Side-chain replacements in a nanobody designed against MqsR

The target was the mRNA interferase MqsR from Burkholderiaceae, the RNA-cleaving toxin of a toxin-antitoxin pair.

Target sequence: MEKRTPHCKLLRIKALIETGKVRLTTSAVVGARQLGFTEREALDVVMSLTDLDFHKSMTTYADHTIWQDVYRPFTVHGDVYLKLTVIDGVLIVSFKER

Starting nanobody: QVKLEESGGGSVQTGGSLRLTCAASGRTDSLIAMGWFRQAPGKEREFVSGINLKGGRAGYADSVKGRFTISRDNAKNTVDLQMNSLKPEDTAIYYCAALSNKGSLTSPESYDYWGQGTQVTVSS

Folding the sequences together gives this model.
Amino acid sequence: MEKRTPHCKLLRIKALIETGKVRLTTSAVVGARQLGFTEREALDVVMSLTDLDFHKSMTTYADHTIWQDVYRPFTVHGDVYLKLTVIDGVLIVSFKER
Amino acid sequence: QVKLEESGGGSVQTGGSLRLTCAASGRTDSLIAMGWFRQAPGKEREFVSGINLKGGRAGYADSVKGRFTISRDNAKNTVDLQMNSLKPEDTAIYYCAALSNKGSLTSPESYDYWGQGTQVTVSS
């Protein structure tokens, strides 16, 4: 399922990062490093997001109750594809080249 | 402190071309990217194009892809926006902006420094 509005407000996403309730996937750590970002810098990209960066929200294939918000910011290292999921109060960040 | 000055604005007919230049002065060694935003009357400021000053990687809003080209000249501390195939909807005040941190170049909130703007008018 897909929708054109974010499932989770950016205010909440950014609050989760600020309180340390955030994890990058293993592929996100590798992908960010290959693009030239440290883990902290990858999270700084998420902290800089606005609604203009939003692309779509979609459910996971395995669980239609879990929504993932997709953002596509243009950064100093190029276009990035971000997938943001909140599960049990923890922000899960997927980060790769677009 | 960084100061940005835009030049090259003006009036042109539909299909015409203009070249905008943004000159950066002051403590420019801390800058990592520069970009162009535009604002039409009654509308919000919108991203047009941005460029990484180190590697030269450029990005564009969908509405200008294929028509606008951003480029940099590190020796002159300038960034240019070549605007081709201009349309009436490109009419706006164009603002140069620069940032010294990592973040989204699309987001005006990422930019630390702003120019005063230059008017671009495209007539039918």

The site on MqsR combined a largely helical stretch from Glu41 to Asp53 with a loop from Pro73 to Asp79, along with Phe37 and Glu97. Numbering is sequential along each chain and follows no antibody scheme. Every structure and effect on binding described here was computationally predicted, and none was measured. The starting nanobody, which had no reliable placement on the target, served as the first running best.

The first candidate combined I32T in CDR1, R57M in CDR2 and S104V in CDR3, and ranked about level with the start. Its position on MqsR was still uncertain, so no contacts could be assigned, and the replacements were not kept.

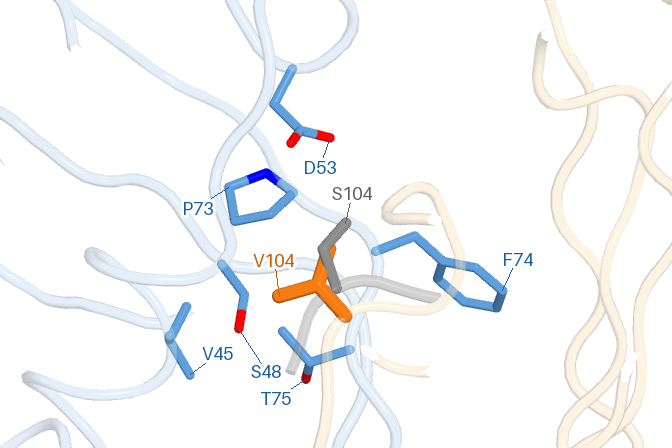
S104V near target Ser48, Pro73 and Phe74, with the old side chain in gray, the new one in orange and target residues in blue. In every panel, a dashed line is a polar contact in that particular model; the text counts only contacts that most of the models share.

N52H, alone in CDR2, ranked lower than the start. A small amide became a bulkier ring, but with neither design convincingly docked, the contacts offered no explanation.

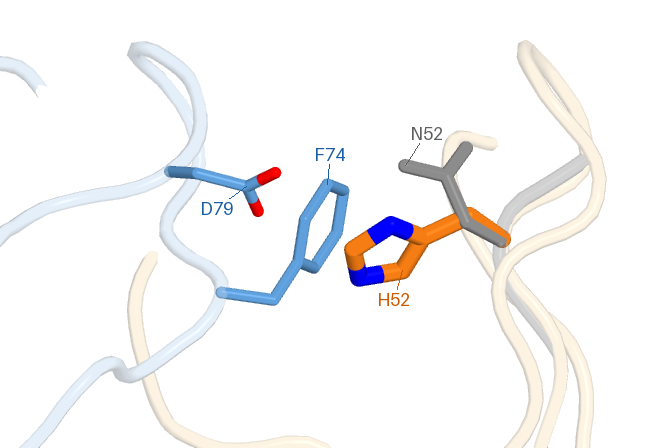
N52H near target Phe74 and Asp79, with the old binder laid onto the new pose.

G50N and A58G in CDR2, together with G103A in CDR3, also ranked lower. Each removed or introduced a glycine, which can change the conformations open to the backbone. The placement stayed unresolved, and the start remained the running best.

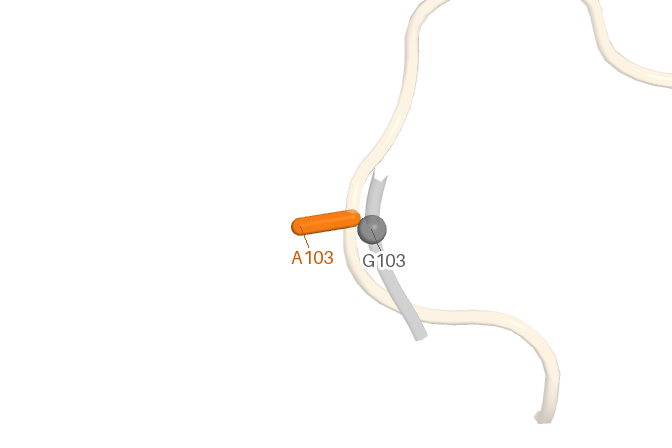
G103A, with the old binder laid onto the new pose and no target residue close enough to draw.

With S104L, the nanobody again ranked below the start. A larger hydrophobic side chain at this point in CDR3 did not settle it on the target, and there was no dependable interface from which to read a cause.

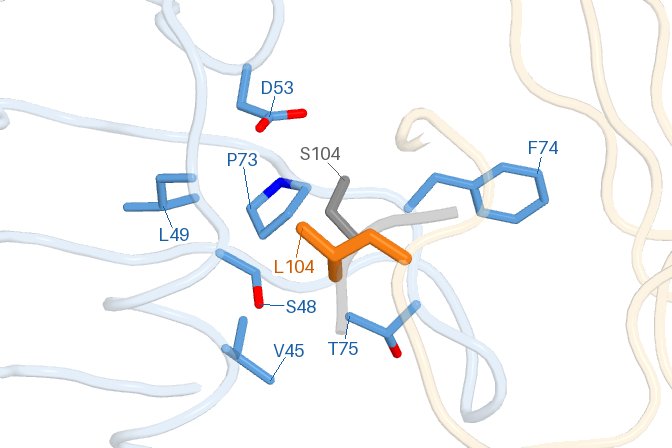
S104L among target Val45, Ser48, Leu49, Pro73 and Phe74.

G103L, one residue earlier in CDR3, ranked far higher and became the running best. The nanobody now had a well-defined position. Its Leu103 lay against target Phe37, Glu41, Val45 and Val76, and formed a main-chain hydrogen bond with the backbone of Val76. Glycine had offered no side chain to this largely nonpolar patch. Leucine probably anchored CDR3 by filling the space between the target's helix and loop.

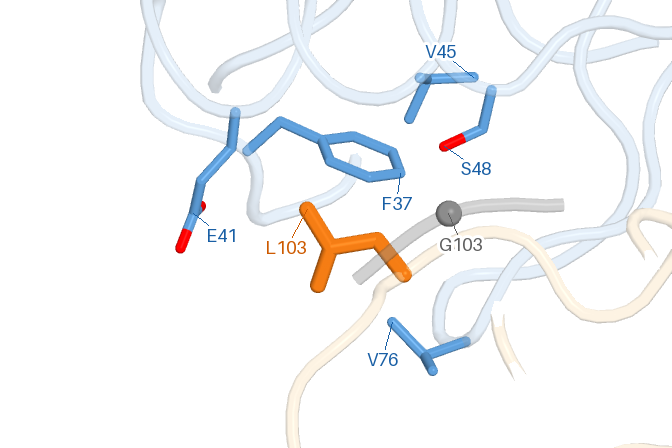
G103L among target Phe37, Glu41, Val45, Ser48 and Val76.

Built on that design, the CDR3 replacements L103A, L105R and T106N ranked far lower, and the defined pose was lost. In the running best, binder Leu105 rested on target Phe74, Thr75 and Val76 and paired its backbone with that of Phe74, while binder Thr106 touched Phe74 and hydrogen-bonded to target Asp53. Trimming the presumed anchor and putting a charge against the nonpolar loop could each have hurt, but their effects were not separable.

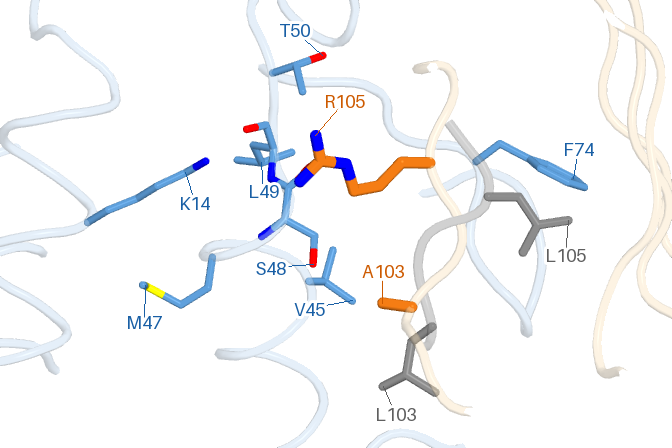
L105R and L103A, with target Val45, Met47, Ser48 and Phe74 among the residues drawn.

The next candidate carried N52R, G59D and L105V, and ranked far below the running best. Binder Asn52 had hydrogen-bonded to the backbone of target Val76, binder Gly59 had grazed target Phe74, and Leu105 had lain along the same target loop. Afterwards no placement was trustworthy. New charges beside hydrophobic residues, or valine's shorter reach, may have been responsible.

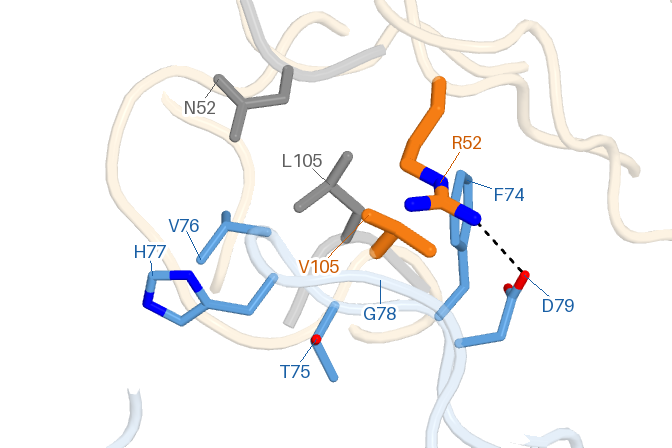
L105V and N52R beside the target loop from Phe74 to Asp79.

R57Y, G59L and T106Y together ranked far lower as well. All three binder positions had bordered target Phe74, with Arg57 also lying against target His77 and Gly78. Two aromatic rings and a leucine may have crowded that region, although the resulting complex was too uncertain to show it.

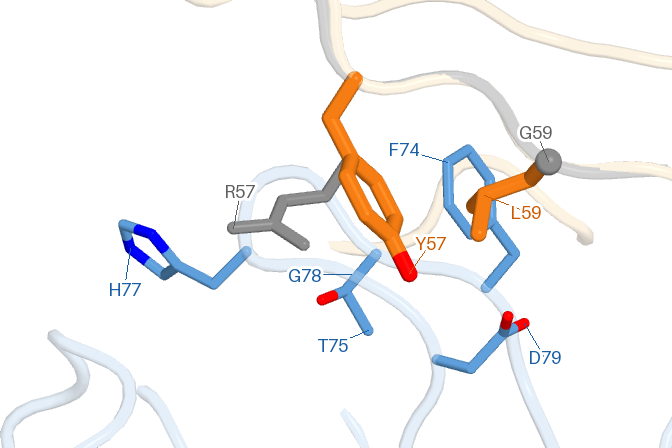
R57Y and G59L near target Phe74, His77 and Gly78, with the variant laid onto the earlier design's pose.

Combining G50L, L103M and T106W gave another far lower ranking, again without a credible pose. Binder Gly50 had only brushed target Phe74, and Thr106 had sat against it, so leucine and tryptophan added much bulk near one ring. Methionine kept position 103 hydrophobic, but in this company its ability to stand in for leucine could not be judged.

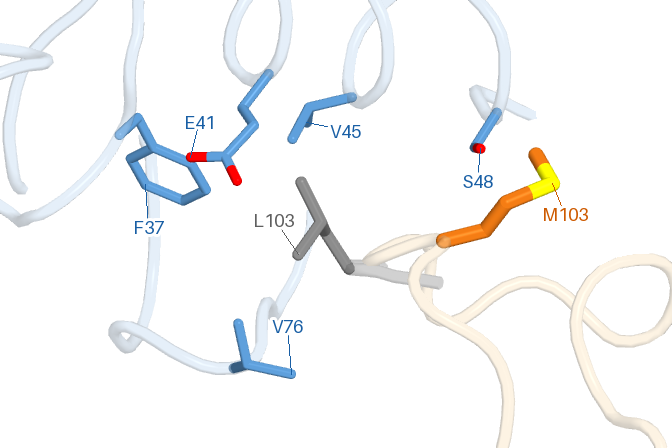
L103M near target Phe37, Glu41, Val45 and Val76, with the variant laid onto the earlier design's pose.

N52S by itself ranked lower than the running best, still the G103L design. Where the binder's asparagine had hydrogen-bonded to the backbone of target Val76, serine made only glancing contact. It is polar too, but was apparently too short to make that bond.

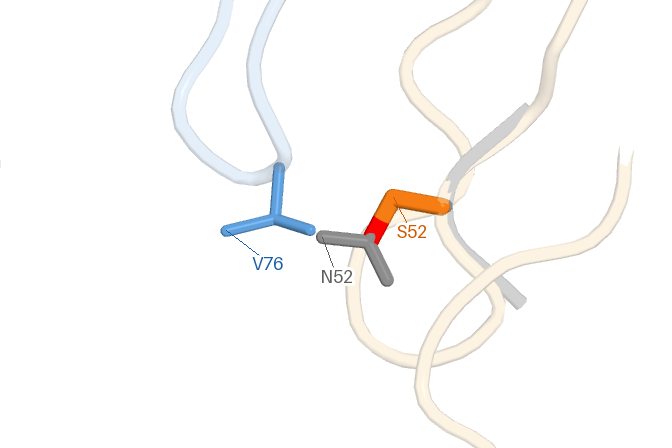
N52S beside target Val76.

S104T ranked higher and was carried forward alongside G103L. Binder Ser104 had skimmed target Ser48, Pro73, Phe74 and Thr75, whereas threonine settled against Ser48. Its extra methyl group plausibly improved the fit while preserving a hydroxyl. The gain came even though binder Leu103 lost its packing against target Val45.

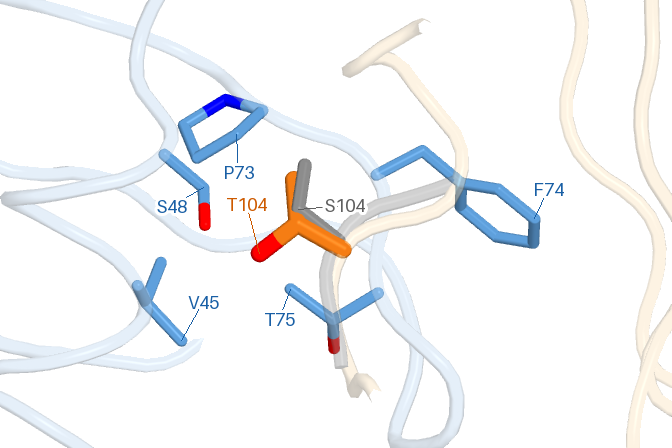
S104T among target Val45, Ser48, Pro73, Phe74 and Thr75.

Adding S100L, T106G and S110N in CDR3 produced a candidate that ranked higher again and became the running best. Position 100 had no consistent target contact before or after. Binder Gly106 gave up threonine's hydrogen bonds to target Asp53 and the Phe74 backbone, and only lightly touched Leu52 and Phe74. Binder Asn110 hydrogen-bonded to the backbone of target Ser48, a residue the serine had scarcely reached.

The pose also shifted. The binder's framework Phe47 came against target Phe74, its Asn52 packed against Val76, and its Arg57 left Phe74 and bonded to the backbone of target His77. A salt bridge from binder Asp62 to target Arg72 disappeared, as did a close approach of like charges between binder Lys65 and target Arg98. The benefit may have come from this resettling as a whole, and no single replacement could be credited.

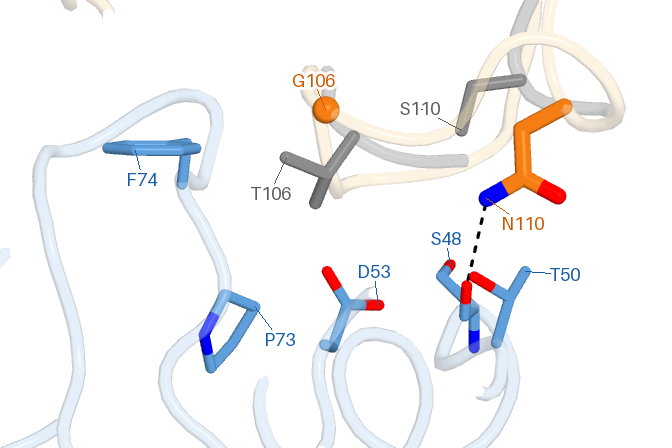
T106G and S110N near target Ser48, Thr50, Asp53 and Phe74.

T104A, L105D and S107L ranked far lower than this new running best. Binder Thr104 had been hydrogen-bonded to the backbone of target Ser48, and binder Ser107 to target Thr50, and both hydroxyls were removed. Aspartate meanwhile put a charge where Leu105 had covered target Phe74 and Thr75. Reversing the polarity at all three positions could explain why the nanobody no longer docked reliably.

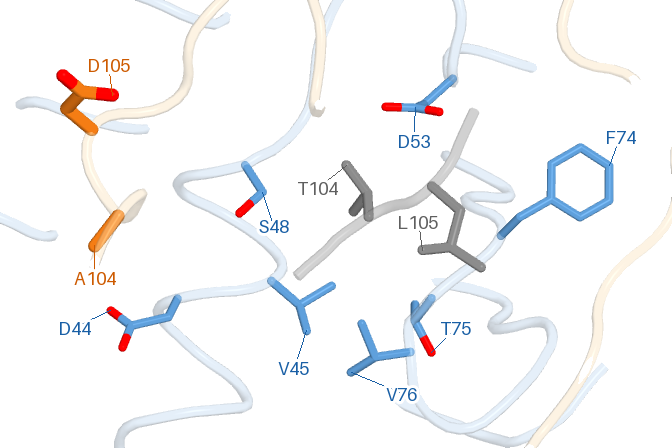
T104A and L105D near target Ser48, Phe74 and Thr75, with the variant laid onto the earlier design's pose.

A candidate with N52M, T104G and N110Q also ranked far lower. Binder Met52 still touched target Val76 and binder Gln110 still touched target Ser48, while Gly104 kept only faint contacts. All three positions lost their hydrogen bonds to the target backbone. Elsewhere, binder Arg57 parted from target Gly78 and Glu97, and binder Lys102 from Ser48. New salt bridges from binder Asp62 to target Arg72 and Arg98, and a backbone bond between binder Gly106 and target Phe74, evidently did not compensate.

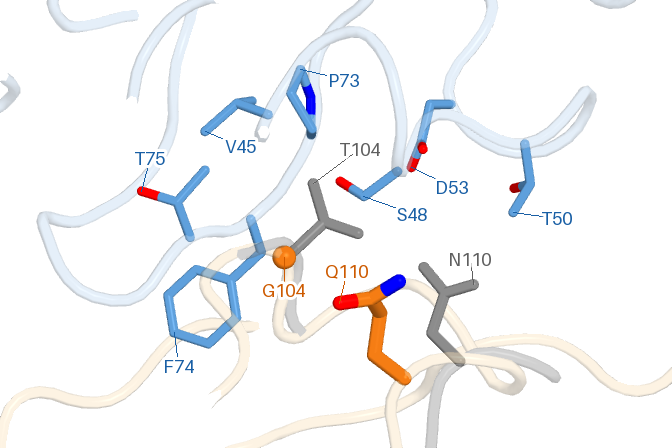
T104G and N110Q near target Ser48, Thr50, Pro73 and Phe74.

The single replacement N52I ranked lower. Isoleucine preserved the packing against target Val76, but its side chain could not hydrogen-bond to the backbone. Binder Phe47 also lost its contact with target Phe74, and binder Arg57 its bond to the target's His77 backbone and its salt bridge with Glu97. Taken with the serine result, this suggested that position 52 needed both asparagine's reach and its polar amide.

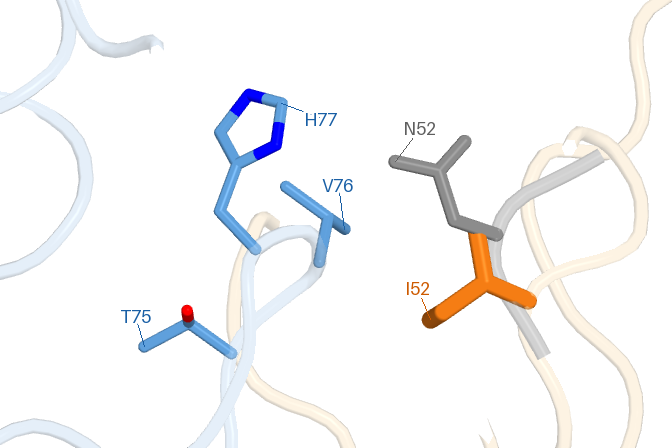
N52I beside target Thr75, Val76 and His77.

L99F in CDR3 ranked far below the running best. Leucine had been at the edge of contact with target Val76, and phenylalanine packed against it. Binder Pro108 gained contact with target Leu52, while binder Lys102 lost contact with target Ser48. These modest changes did not account for so large a fall, though the rigid ring may have disturbed the shape of CDR3.

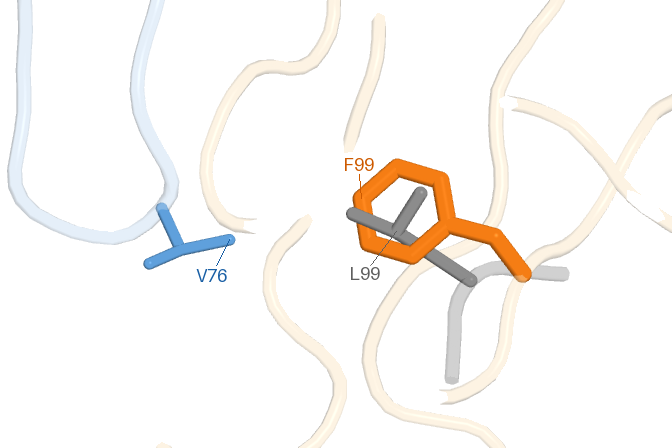
L99F beside target Val76.

R57T, L103H and T104K together ranked far lower and left the placement uncertain. Threonine could not reproduce the salt bridge from binder Arg57 to target Glu97. Histidine brought a polar ring to where binder Leu103 had nestled among target Glu41, Asp44, Val45 and Val76, and lysine put a long, charged chain where Thr104 had fitted against target Ser48 and Pro73. Any of these could have contributed.

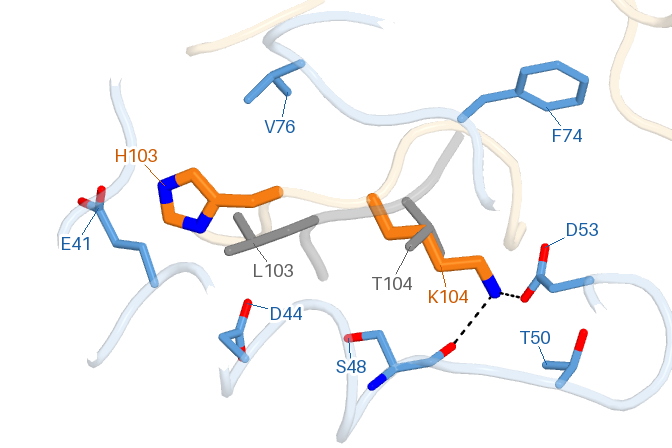
L103H and T104K near target Glu41, Asp44, Ser48 and Val76, with the variant laid onto the earlier design's pose.

The best design overall therefore carried S100L, G103L, S104T, T106G and S110N, all in CDR3. It ranked far higher than the start and had a confidently predicted interface.

Final nanobody: QVKLEESGGGSVQTGGSLRLTCAASGRTDSLIAMGWFRQAPGKEREFVSGINLKGGRAGYADSVKGRFTISRDNAKNTVDLQMNSLKPEDTAIYYCAALLNKLTLGSPENYDYWGQGTQVTVSS

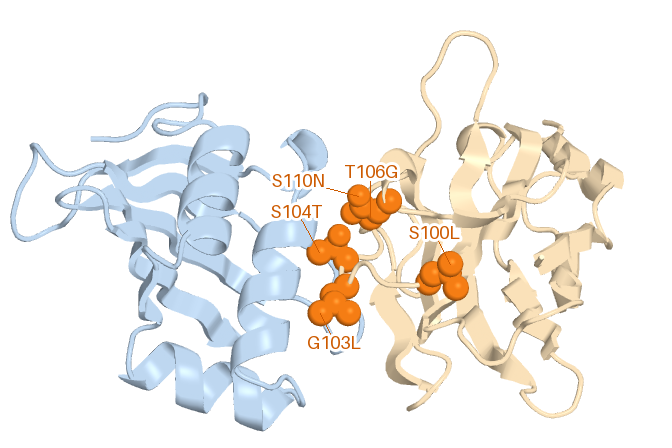
The final complex, with the target in pale blue, the binder in pale orange and side chains that differ from the start as orange spheres.

Above all, the predictions favored a leucine at binder position 103, set between the target's helix and Val76. It and binder Leu105 paired their backbones with target Val76 and Phe74 while covering nonpolar surface. Around target Ser48 and Thr50 they favored compact polar side chains on the binder: Thr104 and Asn110 bonded to the Ser48 backbone and Ser107 to Thr50, with Lys102 and Glu109 packing alongside. Along the target loop, the binder's Asn52 bonded to the Val76 backbone, its Phe47 met Phe74, and its Arg57 lay against His77 and Gly78 while reaching Glu97. The evidence was most direct for Leu103, Thr104 and Asn52, whose positions were tested singly.

The replacements to avoid, by the same predictions, were a shorter or nonpolar side chain at binder position 52 and phenylalanine at 99. Less certainly, because they came in combinations, a charge at 105, bulky groups around target Phe74 and departures from leucine at 103 were also disfavored. Predicted binding was best with a hydrophobic anchor surrounded by polar groups of the length needed to reach the target's backbone.